Scientist: The target is an ATP-grasp domain-containing protein from Sphingobacteriaceae.

Target sequence: MKILITGGKTATALKLIKAFDQASIILGDYGDAPSIKVNTYEFASLGPWNAEVLAHNLLTKCLDYGVEVLLPLYEAEIKAVSKSLLLFEEFGLKVLVPENPLLSSTKFTNWCVFDLGEMIYTSAAIPVENSSDLNGVYSFDVETGSFALISIADPK

Starting minibinder: NKKAAESIKRLLKWLKAWIKDFRNEDDDDFDEDILEILMEIYEEVKKEIGKKLDGDEESDFYADLLEVLEELLEKIKKIFKKKKNQ

In silico complex, binder last:
């Protein structure tokens, strides 16, 4: 399995590497990228940032790099991809983005990864009863018992 | 050989970005796994520079890149010491 995680120059993307230790990981970001492979992960350029074509650009990059799973971290990417889920499905690409993303400023603690309701990774023990609407990376707030979708601020 | 130099410079730029971002995060949320990942990247960059230093071409250029890399290592060490002592 090959996964593209965007925001590759951020600490958030680095933290996510251990959630996909059974996968070939590409850390992608906008602008230039190194061609050096480190352990089981590598780096890729997503080209220039263009907010008007984010979903199409990401689809093209997934196809170019032979990616099977897309995990976008930038707020605008998540919004654009969530509106294009059928397009990604048509090309056989799995996308770790919920249908109706609720974006908020959240701290990256007590986090977990859901694949269409299935928790595939957790950073800590989390009492999870219902996950059917979760798809992507979430933080869990122990005080409120709620999940918040993890995202990072768009470049520039 | 120019492609290798460009790739090393780009990875140093990404390493700088990670260090800056990691340093600006909540100091109480130290994650030893992140430090391990940063050290893996450092060691790989060091290895790639070392391969080029063994060649005769542009050894001064690669020595300068190694100096930048070692400065970044010192920043990683500072972050590690600060967070471990929390």
């Amino acid at each position: 399995m090959k996964i593209l995680i965007t925001g590759g120059k951020t600490a958030t993307a680095l933290k996510l590497i251990k959630a996909f230790d059974q996968a070939s990981i590409i850390l992608g970001d906008y602008g230039d990228a190194p061609s050096i492979k480190v352990n089981t992960y590598e780096f890729a350029s997503l080209g220039p940032w263009n907010a008007e074509v984010l979903a199409h650009n990401l689809l093209t990059k997934c196809l170019d790099y032979g990616v099977e799973v897309l995990l976008p971290l930038y707020e605008a990417e998540i919004k654009a991809v969530s509106k294009s889920l059928l397009l990604f499905e048509e090309f056989g690409l799995k996308v770790l983005v919920p249908e109706n993303p609720l974006l908020s400023s959240t701290k990256f603690t007590n986090w977990c990864v859901f694949d269409l309701g299935e928790m595939i990774y957790t950073s800590a023990a989390i009492p999870v009863e219902n996950s059917s609407d979760l798809n992507g990376v979430y933080s869990f707030d122990v005080e409120t018992g709620s999940f918040a979708l993890i995202s990072i601020a768009d470049p520039k | 050989n120019k492609k290798a130099a460009e790739s090393i410079k780009r990875l140093l730029k990404w390493l700088k970005a990670w260090i800056k971002d990691f340093r600006n995060e909540d100091d109480d949320d130290f994650d030893e796994d992140i430090l391990e990942i940063l050290m893996e990247i450092y060691e790989e960059v060091k290895k790639e520079i070392g391969k080029k230093l063994d060649g005769d071409e542009e050894s001064d250029f690669y020595a300068d890149l190694l100096e930048v890399l070692e400065e970044l290592l010192e920043k990683i060490k500072k972050i590690f010491k600060k967070k471990k002592n929390q």

Every structure and outcome here is predicted, and none is measured.

The first variant is S7N+I37F. Binder Ser7 hydrogen-bonds to target Ser35 and touches Ile36, while binder Ile37 rests on target Ile17. Does it attach better?

Colleague: Yes, it is predicted to, and it becomes the template for further substitutions. Asn7, in helix 1, keeps the hydrogen bonds. Phe37, in helix 2, spans target Leu14, Ile17, Leu27 and Tyr41. The ring probably covers this hydrophobic patch more fully, though neither substitution is tested alone.

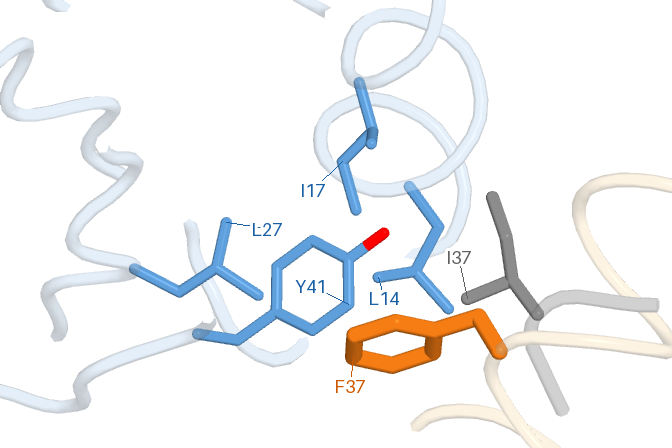
I37F beside target Leu14, Ile17, Leu27 and Tyr41, with the old side chain gray, the new one orange and target residues blue. The close-ups each come from a single predicted structure, whose polar contacts are dashed; some don't hold up in repeat predictions, and the text doesn't count them.

Scientist: How does L11A+F30V fare? Binder Leu11 touches target Pro34 and Ile36, while Phe30, in the binder's loop, has no lasting contact.

Colleague: About equally, in the predictions. Ala11 reaches only Pro34, so leucine's bulk seems dispensable here.

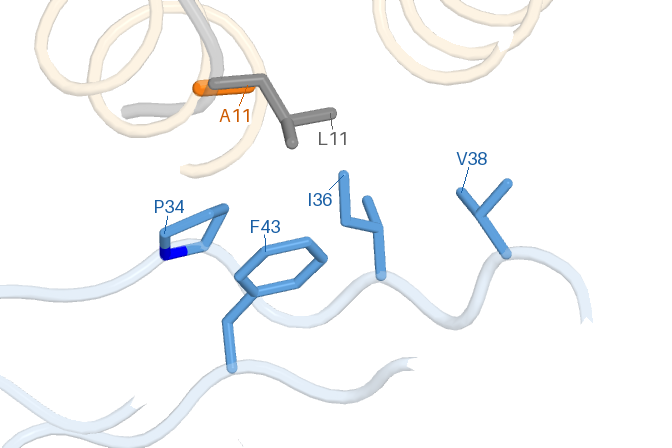
L11A near target Pro34, Ile36, Val38 and Phe43.

Scientist: What would you anticipate from R10Y+F30V? Binder Arg10 lies along target Asp32, Ala33 and Pro34.

Colleague: Essentially no change in predicted binding. Tyr10 covers the same stretch of target loop, which apparently accepts either a ring or arginine's long chain.

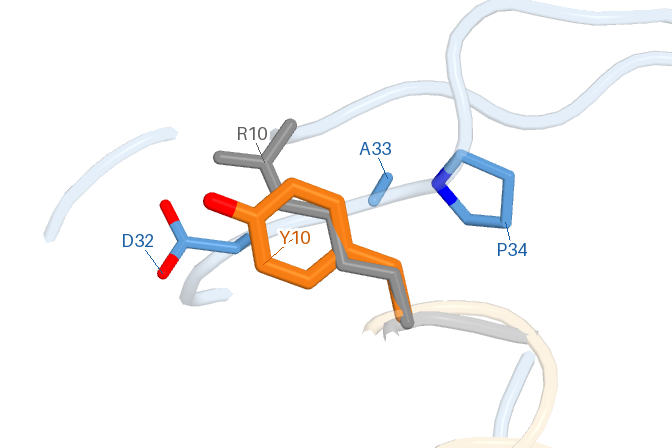
R10Y beside target Asp32, Ala33 and Pro34.

Scientist: L11A+A17S+F30V adds a change at binder Ala17, which touches target Lys9. Is attachment better?

Colleague: No, it is modelled about as before. Ala11 again loses target Ile36, while the Ser17 hydroxyl hydrogen-bonds to the Lys9 backbone, with no evident net benefit.

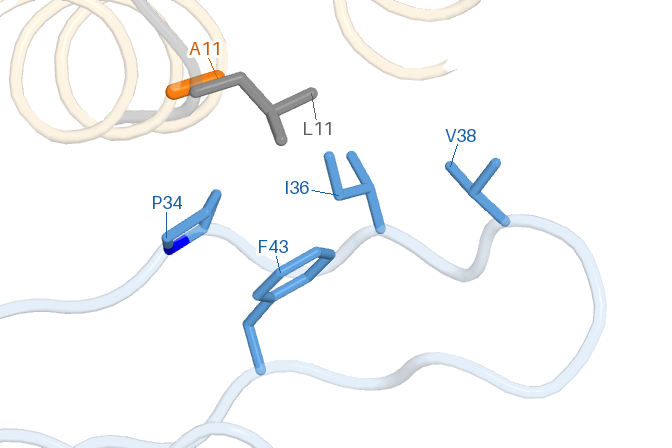
L11A with target Pro34, Ile36, Val38 and Phe43.

Scientist: How does R10Y+L11A+Y42R fare? The first two positions meet target Pro34, while binder Tyr42, in helix 2, has no stable target contact.

Colleague: It is predicted to fare worse. Tyr10 and Ala11 sit as in the earlier variants, and Arg42 finds no steady partner. The contacts don't explain the decline, which could come from Y42R or from the combination.

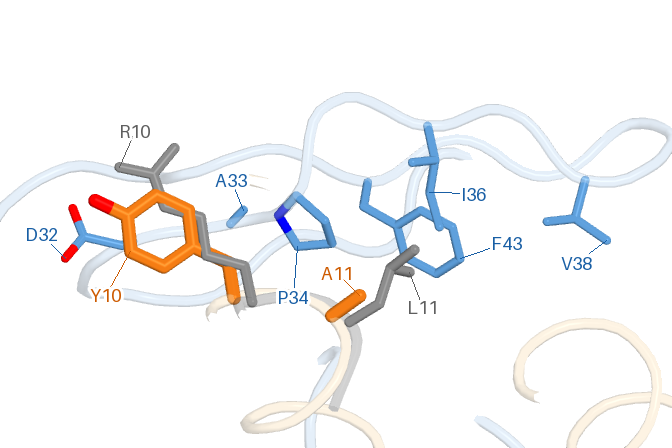
R10Y+L11A near target Asp32, Ala33, Pro34 and Ile36.

Scientist: What would you expect from just A17S+F30V, changing the alanine beside target Lys9 and the binder's loop?

Colleague: Essentially no predicted change. Ser17 again bonds to the Lys9 backbone, perhaps gaining little because that bond replaces one to water.

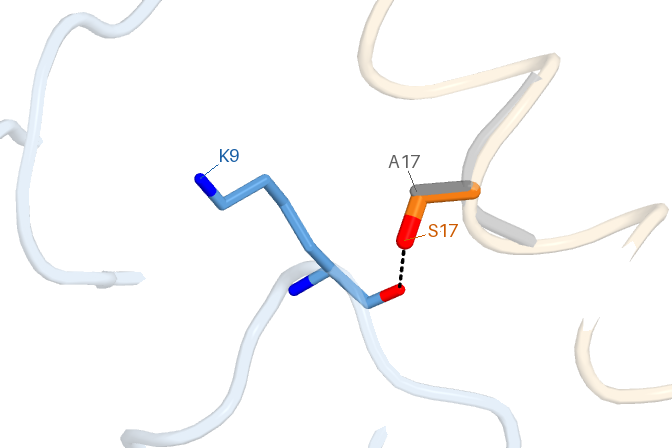
A17S beside target Lys9.

Scientist: Does L11I+I41V attach better? Binder Leu11 meets target Pro34 and Ile36, and binder Ile41 meets target Val38.

Colleague: No, computed binding is about as before. Ile11 keeps both partners and adds target Phe43, and Val41 still reaches Val38. Both positions seem to tolerate modest hydrophobic swaps.

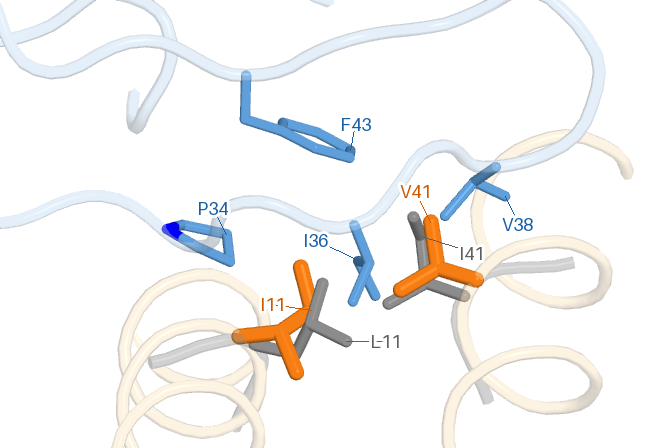
L11I+I41V among target Pro34, Ile36, Val38 and Phe43.

Scientist: How does A17Q+E25K compare? Binder Ala17 touches target Lys9, and Glu25, in the binder's loop, touches target Ala11 and forms a salt bridge with Lys15.

Colleague: It fares worse in the predictions. Gln17 still touches Lys9. Lys25 hydrogen-bonds to target Thr12, but loses the salt bridge and sits near target Lys107. Reversing the charge among these lysines is a plausible cause, though Gln17 may contribute.

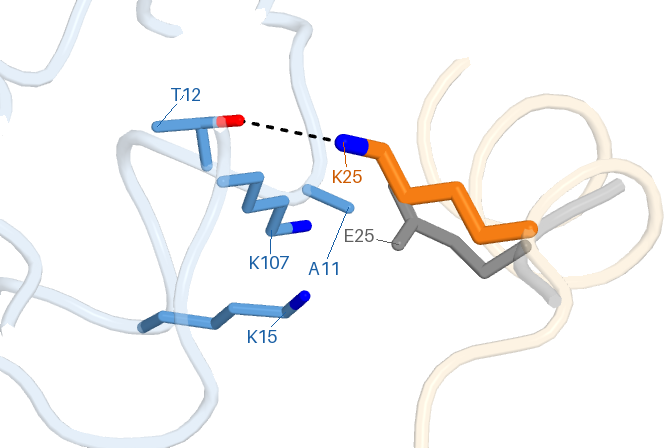
E25K near target Ala11, Thr12, Lys15 and Lys107.

Scientist: What do you anticipate for A17G+D27L+F37M? In the binder, Ala17 meets target Lys9, Asp27 pairs with target Lys15, and Phe37 covers the hydrophobic patch.

Colleague: A large predicted decline. Gly17 and Leu27 only graze those lysines, and the Asp27 salt bridge is gone. Met37 keeps target Leu14 and Tyr41 but loses Ile17 and Leu27. Each loss could matter, and glycine may also loosen helix 1.

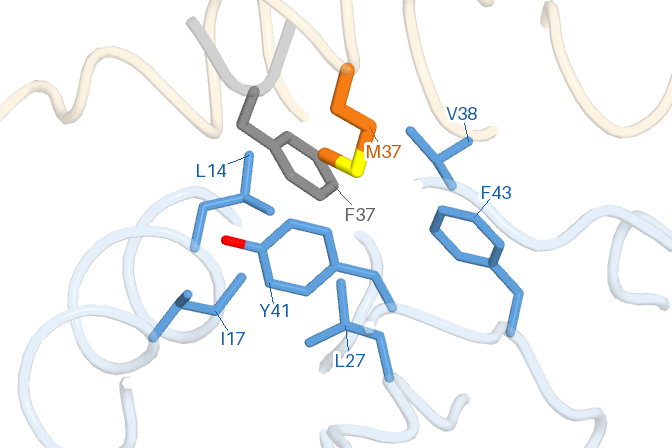
F37M facing target Leu14, Ile17, Leu27 and Tyr41.

Scientist: Does L11P+W14F attach better? Binder Leu11 touches target Pro34 and Ile36. Binder Trp14 sits among target Gly8, Lys9, Leu27, Gly28, Asp29, Ala33, Pro34 and Phe43, and hydrogen-bonds to the Asp32 backbone.

Colleague: No, it is predicted to attach far less well. Phe14 retains only Lys9, Ala33 and Pro34, and has no ring NH to donate the hydrogen bond. Pro11 touches just Ile36. An underfilled pocket and a helix distorted by proline are both likely costs.

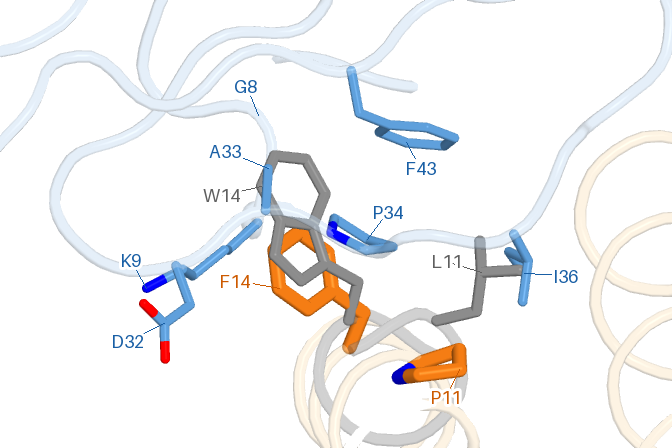
L11P+W14F near target Gly8, Lys9, Asp32, Pro34, Ile36 and Phe43.

Scientist: How does A17D+W18Q fare? Binder Ala17 touches target Lys9. Binder Trp18 bonds to the target's Gly8 backbone and nestles against Lys9, Thr10, Leu14 and Phe43.

Colleague: Far worse, as modelled. Asp17 makes no lasting contact. Gln18 bonds to the Lys9 backbone but loses the ring's packing, suggesting that a hydrogen bond cannot replace buried aromatic surface. Asp17 may share the blame.

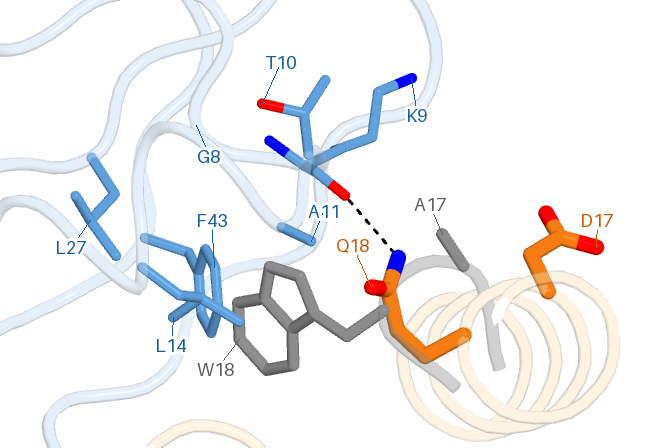
A17D+W18Q near target Gly8, Lys9, Thr10, Leu14 and Phe43.

Scientist: What would you expect from R10Y+A17S+D33I? Binder Arg10 lies along target Asp32 to Pro34, binder Ala17 meets target Lys9, and Asp33, in the binder's helix 2, only brushes target Lys18.

Colleague: A predicted improvement, and this becomes the template. Tyr10 keeps the loop contacts, Ser17 bonds to the Lys9 backbone, and Ile33 lies against Lys18, probably along its hydrocarbon stem. Binder Phe22 and Ile34 gain contacts with target Lys15 and Leu14, respectively. R10Y and A17S each changed little alongside F30V, which points toward D33I, but the combination may be needed.

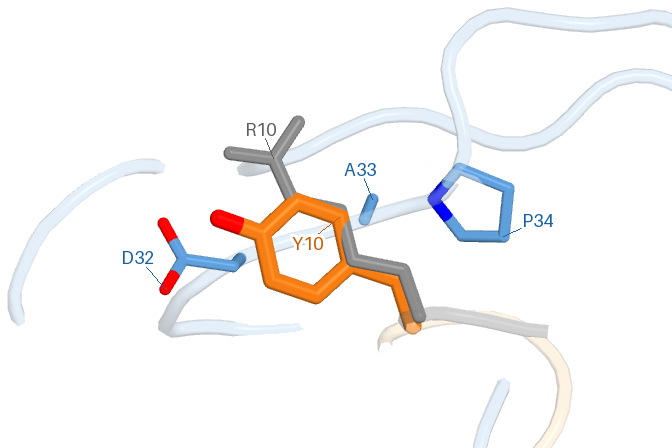
R10Y alongside target Asp32, Ala33 and Pro34.

Scientist: Does L11A+K20N+Y62F attach better than this template? Binder Leu11 now touches target Pro34 and Phe43. Binder Lys20, in helix 1, and Tyr62, in helix 3, lack steady target contacts.

Colleague: No, predicted attachment is about as before. Ala11 keeps only Pro34, while Asn20 and Phe62 remain unengaged. Again, position 11 appears forgiving of a smaller side chain.

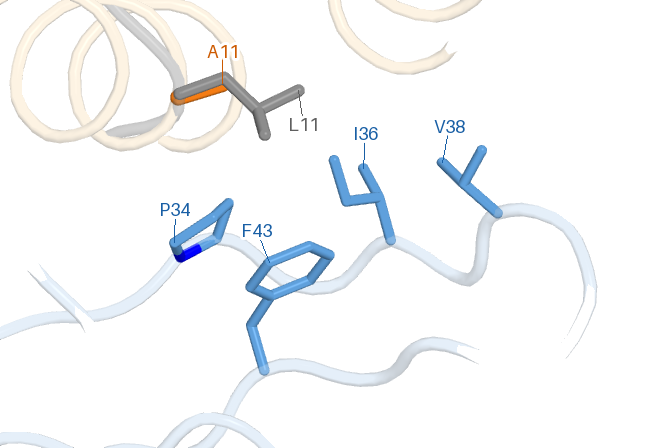
L11A beside target Pro34, Ile36, Val38 and Phe43.

Scientist: How does K13N+E25D fare? Binder Lys13 has no regular target partner, and binder Glu25 pairs with target Lys15.

Colleague: About equally, by prediction. Asn13 stays unengaged and Asp25 preserves the salt bridge. Together with the E25K variant, this suggests charge matters more than length there.

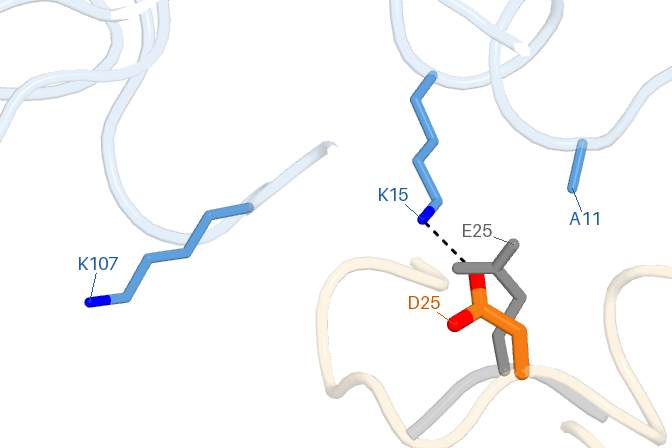
E25D near target Ala11, Lys15 and Lys107.

Scientist: What do you anticipate from D21R+F37Y+E44H? In the binder, Asp21 bonds to the backbone of target Ala11, Phe37 covers the hydrophobic patch, now including target Phe43, and Glu44 touches target Ile36 and Val38.

Colleague: A large decline in computed binding. Arg21 loses the backbone bond and only skims target Lys9 and Thr10. Tyr37 keeps just target Leu14 and Ile17, perhaps because its hydroxyl suits the patch poorly. His44 retains its predecessor's contacts, making the other two likelier causes.

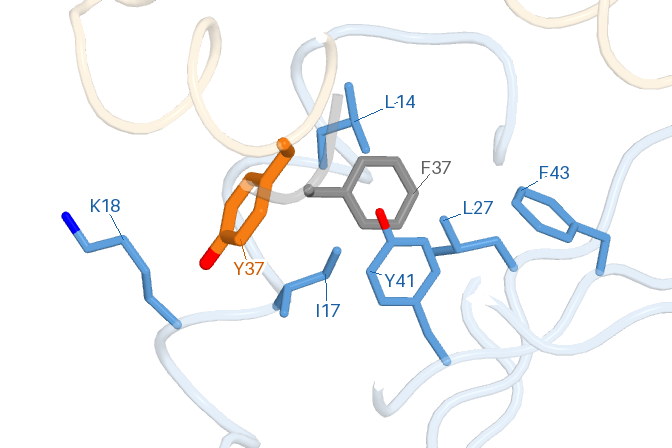
F37Y facing target Leu14, Ile17, Leu27, Tyr41 and Phe43.

Scientist: Which design is best overall?

Colleague: The template carrying S7N+R10Y+A17S+D33I+I37F. It is predicted to bind far better than the starting design, with a confidently modelled interface.

Final sequence: NKKAAENIKYLLKWLKSWIKDFRNEDDDDFDEIILEFLMEIYEEVKKEIGKKLDGDEESDFYADLLEVLEELLEKIKKIFKKKKNQ

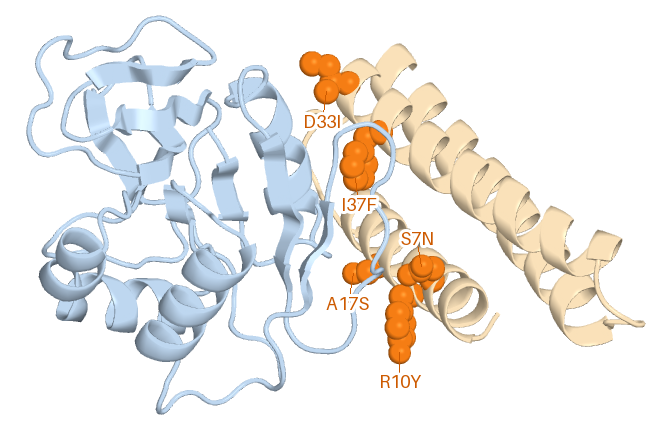
The final complex, with the target pale blue, the binder pale orange and side chains that differ from the start as orange spheres.

Scientist: What does this target want from a binder?

Colleague: The predictions favor an aromatic core, although the evidence comes from combined substitutions. Binder Trp14 and Trp18 pair broad packing with hydrogen bonds to the target's backbone, and Phe37 covers the patch around target Leu14, Ile17 and Tyr41. Around that core, they favor binder Asp21 at the backbone of target Ala11, acidic side chains at positions 25 and 27 facing target Lys15, and possibly a hydrophobic residue at 33 against target Lys18.

Binder positions 10 and 41 accept some variation, 11 generally tolerates leucine, isoleucine or alanine, and 17 takes alanine or serine. The predictions argue against shrinking the tryptophans, replacing Phe37 with methionine or tyrosine, placing positive charge at 21 or 25, and putting proline or glycine into helix 1.